# Supplementary Note: Mutations in an Antibody Fv Against a Thioesterase Family Protein

The target is a thioesterase family protein from Erysipelotrichaceae; the sequence shown may be one domain of it.

Target sequence: MELYSVIYRTVEAENLAMVMKSGDLPVLATPQMIAWMEEASCKIAQTKEGYNTVGISMNVSHDAPSPLHARIRIVSHLLEVQGKIYTFEVSAYCGDTCIGKGVHKRAAVNRERFMAKLN

Starting antibody Fv, each chain numbered sequentially: VH: QVKLVQSGAEVKKPGASVKVSCKASGYTFNFYWLAWVRQAPGQGLEWIGEILPSKGKTNYAQKFQGRATMTADTSTSTVYMELSSLRSEDTAVYYCAREEIFMDLLDVWGQGTTVTVSS VL: DIQMTQSPSSLSASVGDRVTITCQASQDISNWLNWYQQKPGKAPKLLIYYANTLQSGVPSRFSGSGSGTDYTFTISSLQPEDIATYYCQQDYSPYLTFGGGTKVEIK

Structure prediction before any mutation:
């Protein structure tokens, strides 16, 4: 089982808070950083056949702004699997600066049974 | 608070049918699978099957396929389990139990319904 | 169907004793194994899920361990209120099955 996932993203116009309507400034949107953290976490969740993970919590801080064209390194670290709950430490960096960090949890669900609740 | 309340005790003759009810409260009835489990006197627990009330989708243990029928009435938040062609070995306490939304654990149980099959 | 073989079928122990119950599955169930407590006249209560994870509100004297086909439930120091029958149950398969139960009594 992989314990770490690293992805790299560049801040583009569609990722700016003003464009995503999550703020008024041309800086990396907090929800976009969070979406990248979740994406990185999904890459390391291994489940039984017929199962997927779904996000159940995200508790992070956005500690520094990033401008258009900043290069962002996103790291997810699988800390623990307790029952069907996966706990990740998530962080994002611009160069050596940690721009955000926190804890993300995902639950393993049976895809067919879970989706049946929605249809 | 989540609660499952079952119908009262039944006495039946061999060859008859019994229909046990389980009324749910304190949660969104349509989003949860609900299972039926029985326990013969002095014996262990035996899973009968389950229903997703919103869709009427059911799964039955092989032993009960063709004899057990589960239905739901979403307007009253009630699940029914009917067991046909009763035999003396069907004498048991019948429990309904809710499956937790993410992990499908049997986390809340009804009080049980005693069904006695005697000639 | 996955068969669950639980042992012993009954035991007697003194208050404060360590109690150990075992459960064997007919195939690898990859820790998809739950433990229930049932007191006389009551519905079962979930204590442990996924082999070793305590349900909220369950005292820490209860624990679970094991992997593959072989699982163990332990009460580290038996209390009077722990008199009950204990069941293992697999949920690896959509068709749930229970062990035969272990009745725990005080000497």
């Amino acid at each position: 089982m992989e314990l770490y996932s690293v992805i790299y993203r560049t801040v583009e116009a569609e990722n700016l808070a003003m464009v995503m309507k999550s703020g008024d400034l041309p800086v990396l949107a907090t929800p976009q950083m969070i979406a990248w953290m979740e994406e990185a976490s999904c890459k390391i969740a291994q489940t039984k056949e017929g199962y997927n993970t779904v996000g159940i919590s995200m508790n992070v801080s956005h500690d520094a702004p990033s401008p258009l064209h900043a290069r962002i390194r996103i790291v997810s670290h699988l800390l623990e699997v307790q029952g069907k709950i996966y706990t990740f430490e998530v962080s994002a960096y611009c160069g050596d600066t940690c721009i955000g960090k926190g804890v993300h949890k995902r639950a393993a669900v049976n895809r067919e049974r879970f989706m049946a609740k929605l249809n | 608070q989540v609660k499952l309340v079952q119908s009262g005790a039944e006495v039946k003759k061999p060859g008859a049918s019994v229909k046990v009810s389980c009324k749910a409260s304190g949660y969104t009835f349509n989003f949860y699978w609900l299972a039926w489990v029985r326990q013969a006197p002095g014996q262990g627990l035996e899973w009968i099957g389950e229903i997703l009330p919103s869709k009427g989708k059911t799964n039955y243990a092989q032993k009960f396929q063709g004899r057990a029928t589960m239905t739901a009435d979403t307007s009253t938040s009630t699940v029914y389990m009917e067991l046909s062609s009763l035999r003396s070995e069907d004498t048991a306490v019948y429990y309904c139990a809710r499956e937790e939304i993410f992990m499908d654990l049997l986390d809340v149980w009804g009080q049980g319904t005693t069904v006695t099959v005697s000639s | 169907d996955i068969q669950m073989t639980q042992s012993p079928s009954s035991l007697s122990a003194s208050v404060g004793d360590r109690v150990t119950i075992t459960c064997q599955a007919s195939q690898d169930i990859s820790n998809w194994l739950n433990w229930y407590q049932q007191k006389p006249g009551k519905a079962p209560k979930l204590l442990i899920y996924y082999a070793n994870t305590l349900q909220s509100g369950v005292p820490s004297r209860f624990s679970g361990s094991g992997s593959g086909t072989d699982y163990t439930f332990t009460i580290s120091s038996l209390q009077p209120e722990d008199i009950a029958t204990y069941y293992c149950q697999q949920d690896y398969s959509p068709y749930l099955t229970f062990g035969g139960g272990t009745k725990v009594e005080i000497k």

Structures and changes in binding alike are computed here, not measured.

## Heavy-chain CDR-H1 and CDR-H3, light-chain CDR-L1 and CDR-L2

The first mutant combines heavy-chain W33Q in CDR-H1 with light-chain W32D in CDR-L1. The predicted affinity of the W33Q/W32D variant for the target is maintained, and the baseline stays as it is. Both mutations exchange a large aromatic side chain for a smaller polar one, and aspartate also brings a negative charge. The model places neither the old nor the new residues reliably, so no contacts explain the result.

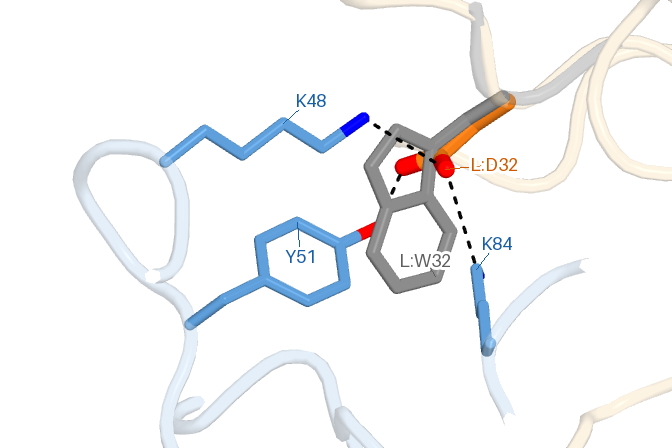
Close-up of light-chain W32D near target residues K48, Y51 and K84, with the old side chain in gray, the new one in orange and the target's residues in blue. Each close-up shows one of several predicted models, with close polar atoms joined by dashes; the text follows the consensus of the predictions, so the two can differ.

Heavy-chain F31K in CDR-H1 and heavy-chain D104G in CDR-H3 come next. Together, F31K and D104G are predicted to weaken binding to the target, and the baseline is retained. Lysine puts a positive charge where an aromatic ring was, while glycine removes a negative charge, so the heavy chain becomes more basic. With no dependable placement before or after, the contacts cannot say whether that shift is the cause.

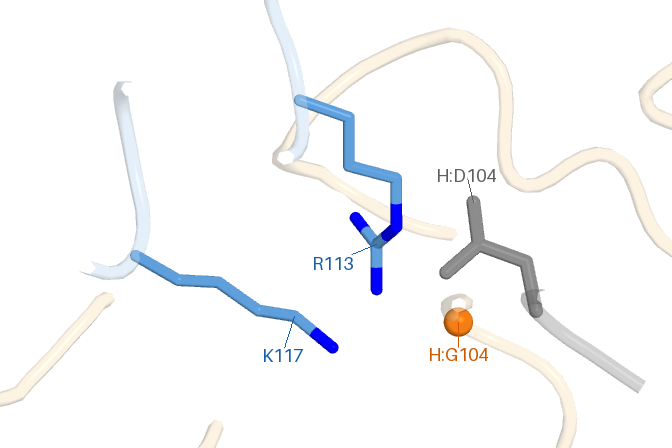
Close-up of heavy-chain D104G near target residues R113 and K117.

The next mutant carries light-chain N31D in CDR-L1 and light-chain N52G in CDR-L2. Probably, N31D with N52G leaves the binder binding the target more tightly, and both mutations enter the baseline. The interface can now be read: light-chain D31 lies at the edge of the target's V81 and G83, and light-chain G52 makes slight contact with Q82. The first mutation adds a negative charge and the second removes a side chain. Contacts this light do not account for the gain, and the pair does not show which mutation matters.

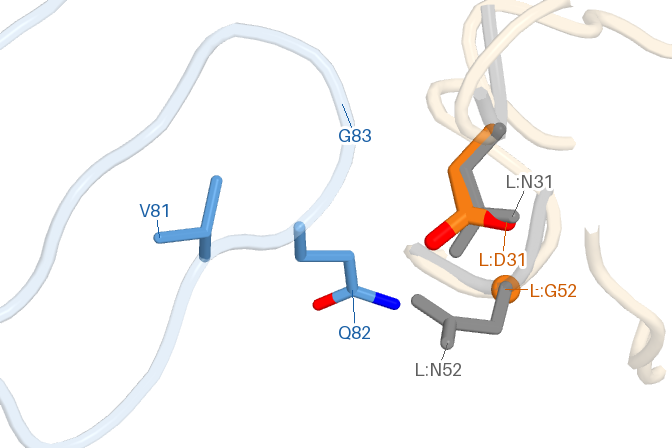
Close-up of light-chain N31D and N52G near target residues V81, Q82 and G83.

## Heavy-chain CDR-H2 and CDR-H3

Heavy-chain L52D in CDR-H2 is paired with heavy-chain I101V in CDR-H3. The L52D/I101V double mutation is modelled to compromise affinity for the target severely, and the baseline is unchanged. In the baseline, heavy-chain L52 packs against the target's A116 and K117, and the backbone of heavy-chain I101 hydrogen-bonds to K117. The mutant has no reliable pose, so its own contacts are unknown. A likely factor is that aspartate, charged and smaller, is a poor substitute for leucine against A116. I101V is the milder change, but its share is not isolated.

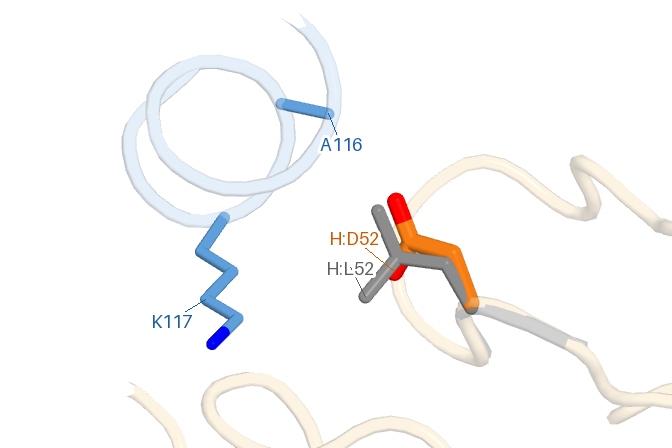
Close-up of heavy-chain L52D near target residues A116 and K117.

Heavy-chain L52M returns to the same CDR-H2 position, this time with heavy-chain F102V in CDR-H3. The predicted affinity of the L52M/F102V variant for the target decreases sharply, and neither mutation is kept. Heavy-chain F102 packs among V54, I56 and F114 of the target, a greasy group that suits an aromatic ring. Valine is also hydrophobic but much smaller, and probably fills that space poorly. Methionine keeps position 52 hydrophobic, yet the model again loses a dependable pose, and the two effects cannot be separated.

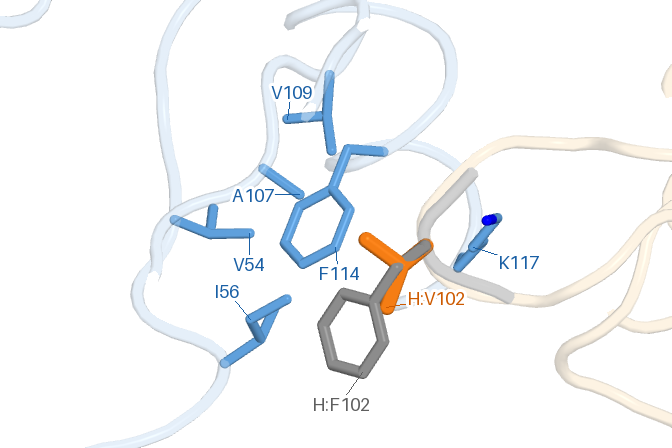
Close-up of heavy-chain F102V near target residues V54, I56, A107, V109, F114 and K117.

## Heavy-chain CDR-H2 and light-chain CDR-L3

This mutant joins heavy-chain S54G in CDR-H2 to light-chain P94L in CDR-L3. S54G and P94L together are predicted to strengthen binding to the target, and both are carried forward. Heavy-chain S54 only grazes A116, and glycine gives up even that. Light-chain P94 has no lasting contact, whereas L94 lightly reaches the target's Y51, N110 and R113. Elsewhere, light-chain W32 now packs against K48. The larger hydrophobic side chain at position 94 may help, but the mutations are not tested apart.

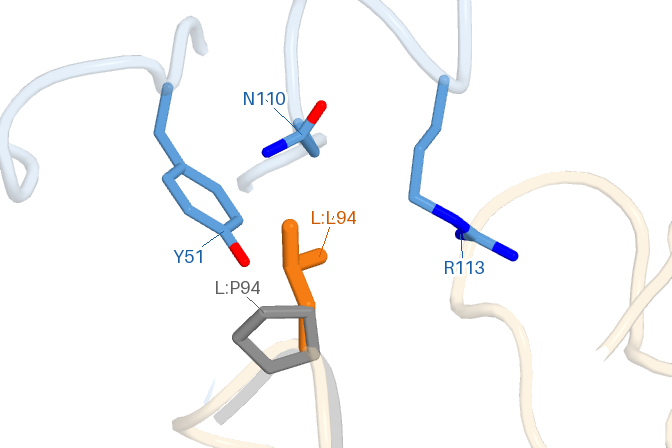
Close-up of light-chain P94L near target residues Y51, N110 and R113.

## Heavy-chain CDR-H1 and CDR-H3

Heavy-chain F31D in CDR-H1 is combined with heavy-chain E100Y in CDR-H3. Probably, F31D with E100Y leaves the binder binding the target much less tightly, so the baseline stands. Heavy-chain F31 and E100 both sit at the margin of the target's K117, touching it only lightly. One mutation adds a negative charge near this lysine and the other removes one, so charge alone gives no simple account. The mutant's pose is unreliable, and the slight earlier contacts do not explain so large a loss.

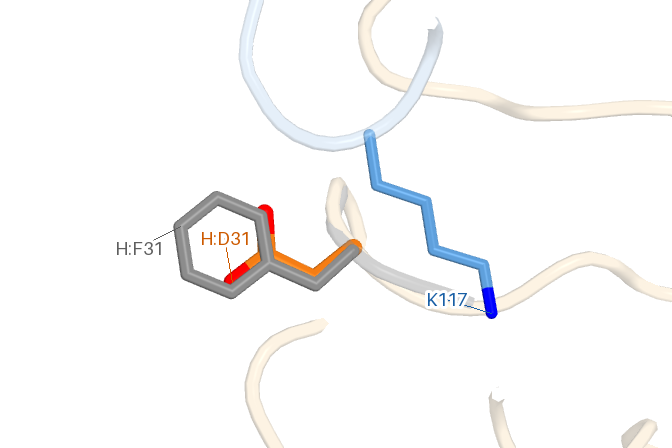
Close-up of heavy-chain F31D near target residue K117.

Two CDR-H3 mutations follow, heavy-chain I101R and D104S. The I101R/D104S double mutation is expected to compromise affinity for the target badly, and it is not adopted. Heavy-chain D104 forms salt bridges with R113 and K117 in the baseline, while the backbone of I101 hydrogen-bonds to K117. Serine carries no charge and cannot maintain those salt bridges, and arginine adds a positive charge close to a target lysine. Both changes plausibly hurt against this basic patch, though the model gives no trustworthy pose for the mutant.

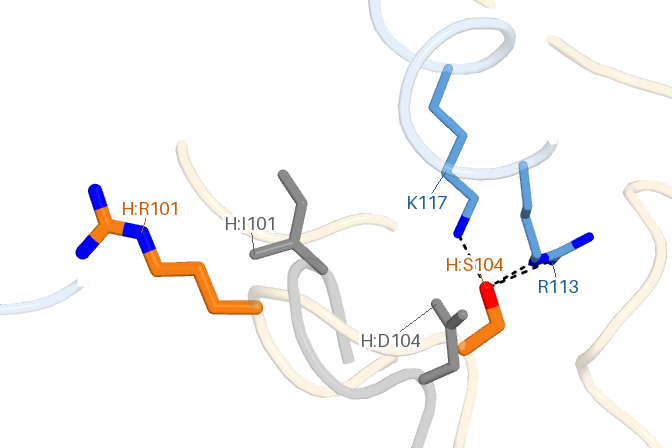
Close-up of heavy-chain D104S and I101R near target residues R113 and K117.

## Heavy-chain CDR-H3 with light-chain CDR-L2 and CDR-L3

Heavy-chain E99L in CDR-H3 is tested with light-chain T53Y in CDR-L2. The computed affinity of the E99L/T53Y variant for the target is maintained, and the baseline is left as it was. Heavy-chain E99 forms a salt bridge with the target's R113; L99 packs against that arginine instead. Light-chain T53 hydrogen-bonds to Q82, while Y53 packs on Q82 and I85. Light-chain Y50 loses its packing on Q82. New packing may offset the lost polar contacts, but a gain from one mutation could equally hide a cost from the other.

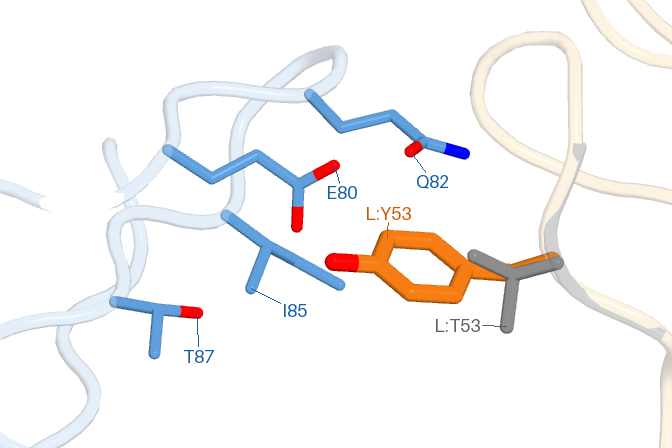
Close-up of light-chain T53Y near target residues E80, Q82, I85 and T87.

Heavy-chain F102Y in CDR-H3 is joined by light-chain Y92Q in CDR-L3. F102Y and Y92Q together are predicted to weaken binding to the target greatly, and the baseline persists. Tyrosine keeps the aromatic ring of F102 but adds a polar hydroxyl, probably unwelcome among V54, I56 and F114. Light-chain Y92 packs on the target's K48 and hydrogen-bonds to it through its backbone; glutamine lacks the ring. No reliable pose remains to show what replaces these contacts, and the loss cannot be assigned to one chain.

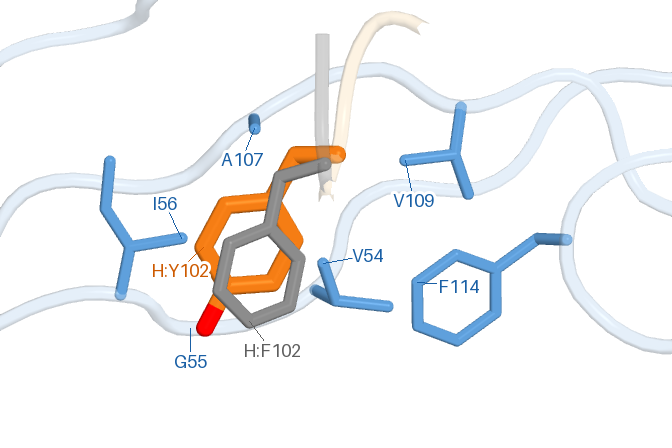
Close-up of heavy-chain F102Y near target residues V54, G55, I56, A107, V109 and F114.

## Heavy-chain CDR-H1 and CDR-H3, light-chain CDR-L2

Heavy-chain W33V in CDR-H1 accompanies heavy-chain F102M in CDR-H3. Probably, W33V with F102M leaves the binder binding the target less tightly, and neither is retained. The side chain of heavy-chain W33 hydrogen-bonds to the backbone of the target's R113 and packs on that residue. Valine cannot make that hydrogen bond, and it packs on K117 instead. M102 keeps I56 but loses V54 and F114. The whole pose shifts: heavy-chain L52 leaves A116, M103 trades I85 for K84, and light-chain W32 leaves K48. Heavy-chain K57 gains N119, and E99 gains a salt bridge with K117, but these do not appear to compensate.

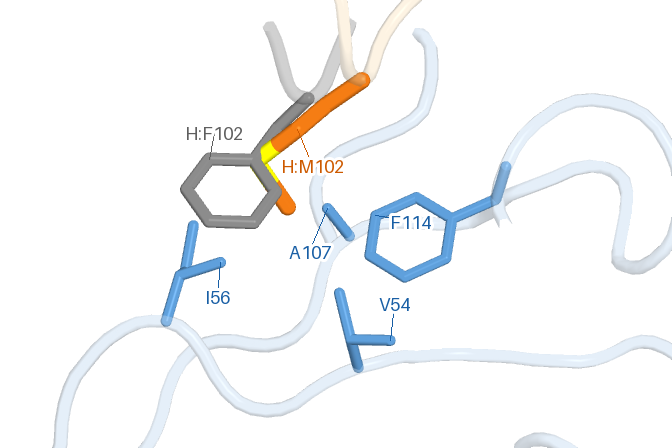
Close-up of heavy-chain F102M near target residues V54, I56, A107 and F114.

Heavy-chain M103L in CDR-H3 is paired with light-chain T53K in CDR-L2. The M103L/T53K double mutation is predicted to boost affinity for the target, and both mutations join the baseline. Heavy-chain L103 still packs on I85 and adds a backbone hydrogen bond to K84. Light-chain K53 exchanges threonine's hydrogen bond to Q82 for packing on Q82 and I85, perhaps because its side chain is longer. The contributions remain unseparated.

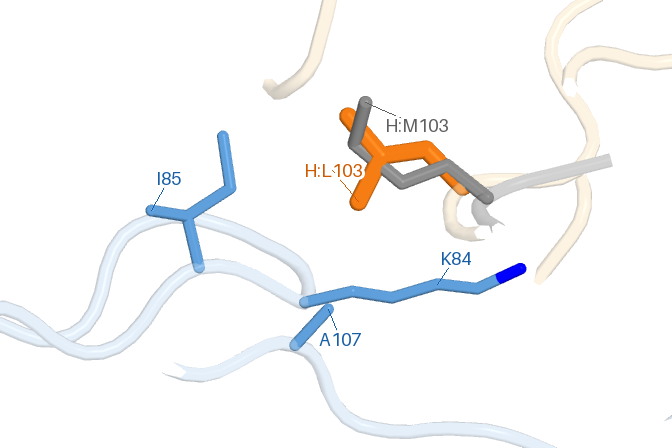
Close-up of heavy-chain M103L near target residues K84, I85 and A107.

## Light-chain CDR-L1 and CDR-L2

Light-chain D31N restores the starting residue in CDR-L1, while light-chain G52S puts a small polar side chain in CDR-L2. The predicted affinity of the D31N/G52S variant for the target decreases, so D31 and G52 stay in the baseline. N31 retains a slight contact with G83 but loses V81, and S52 touches Q82 as lightly as glycine does. Asparagine lacks aspartate's negative charge, which may matter, but the small contact changes do not explain the result.

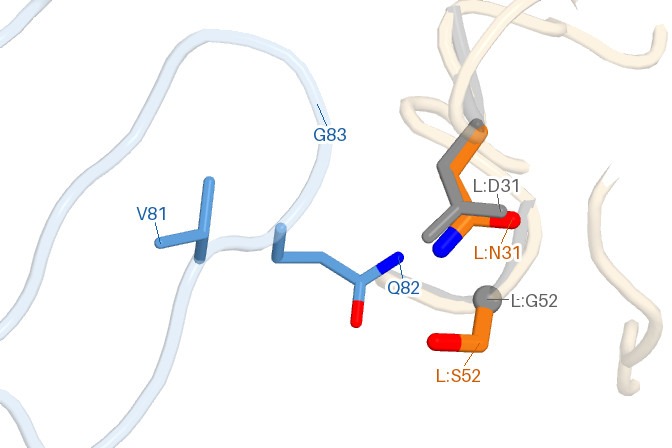
Close-up of light-chain D31N and G52S near target residues V81, Q82 and G83.

Heavy-chain L105I in CDR-H3 is combined with light-chain Y50E in CDR-L2. L105I and Y50E together are predicted to strengthen binding to the target, and both are carried forward. Heavy-chain position 105 has no lasting target contact with either residue. Light-chain Y50 packs on Q82, G83, K84 and I85, with a backbone hydrogen bond to Q82. E50 gives up Q82 but keeps the other three, and its side chain hydrogen-bonds to the backbone of K84. Heavy-chain L103 also begins packing on K84. A negative charge plausibly suits the surroundings of this lysine, though the pair is not split.

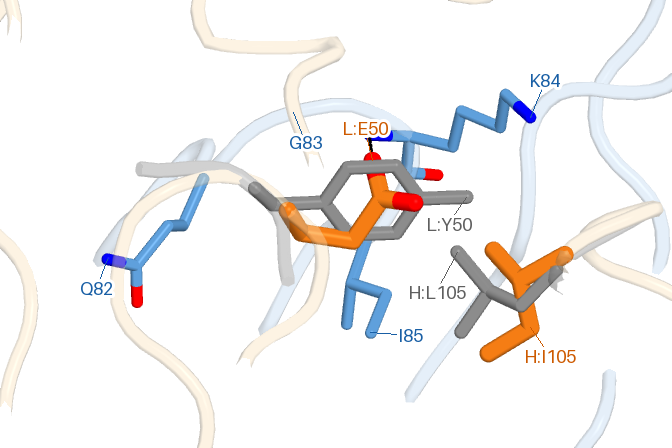
Close-up of light-chain Y50E and heavy-chain L105I near target residues Q82, G83, K84 and I85.

## Heavy-chain CDR-H3 and the light-chain framework

Heavy-chain F102D in CDR-H3 is tested with light-chain Y49V in the framework. Probably, F102D with Y49V leaves the binder binding the target far less tightly, and the baseline is kept. D102 gains a salt bridge with K117 but gives up F102's packing on V54, I56 and F114, where a charged side chain is likely a poor fit. Light-chain V49 loses a slight contact with I85. Light-chain L94 packs more firmly on N110 and R113, yet heavy-chain W33 loses its hydrogen bond to the backbone of R113, and L103 loses both its backbone hydrogen bond to K84 and its packing on I85.

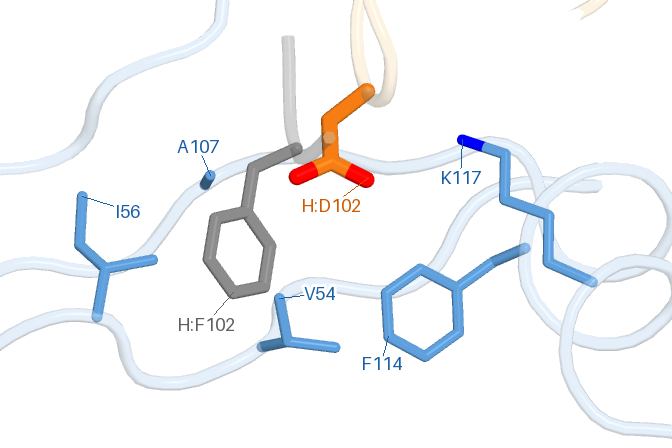
Close-up of heavy-chain F102D near target residues V54, I56, A107, F114 and K117.

## The assembled interface

The best design overall is the baseline carrying heavy-chain S54G, M103L and L105I with light-chain N31D, Y50E, N52G, T53K and P94L. It is predicted to bind far more tightly than the starting antibody.

Best design: VH: QVKLVQSGAEVKKPGASVKVSCKASGYTFNFYWLAWVRQAPGQGLEWIGEILPGKGKTNYAQKFQGRATMTADTSTSTVYMELSSLRSEDTAVYYCAREEIFLDILDVWGQGTTVTVSS VL: DIQMTQSPSSLSASVGDRVTITCQASQDISDWLNWYQQKPGKAPKLLIYEAGKLQSGVPSRFSGSGSGTDYTFTISSLQPEDIATYYCQQDYSLYLTFGGGTKVEIK

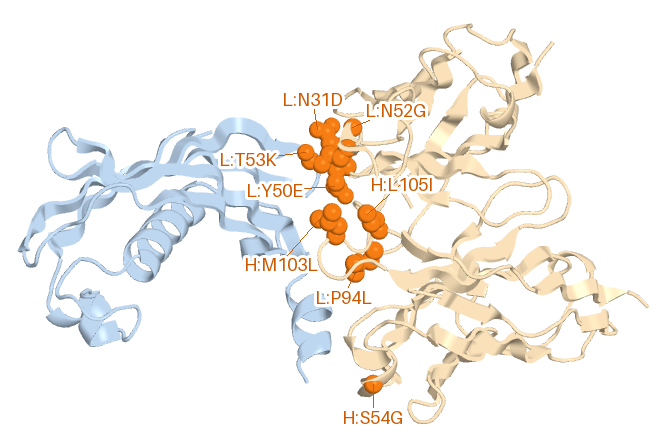
The whole final complex, with the target in pale blue, the binder in pale orange and the side chains that differ from the start as orange spheres.

## What this target wants from a binder

The predictions favor phenylalanine at heavy-chain 102, packed among V54, I56 and F114. Valine, tyrosine, methionine and aspartate all accompany losses there, although always alongside a second mutation. Heavy-chain L52, against A116 and K117, also seems best left alone, since both aspartate and methionine coincide with large losses.

The target's basic residues favor acidic partners. Heavy-chain D104 bridges R113 and K117, and both mutants that remove its charge are predicted to be weaker. Heavy-chain E50 and light-chain D91 form salt bridges with R113 and K84, but are never varied. Heavy-chain E99 also bridges R113, though leucine appears tolerable there in combination.

Around Q82 to I85, the predictions favor leucine at heavy-chain 103, and glutamate at 50 and lysine at 53 in the light chain. Light-chain D31 with G52 is supported in both directions, but only as a pair. Heavy-chain W33 gives mixed evidence: glutamine, with a light-chain mutation, leaves the starting design level, while valine accompanies a later loss. The main things to avoid are polar or undersized side chains in the F102 pocket and added positive charge facing R113 and K117.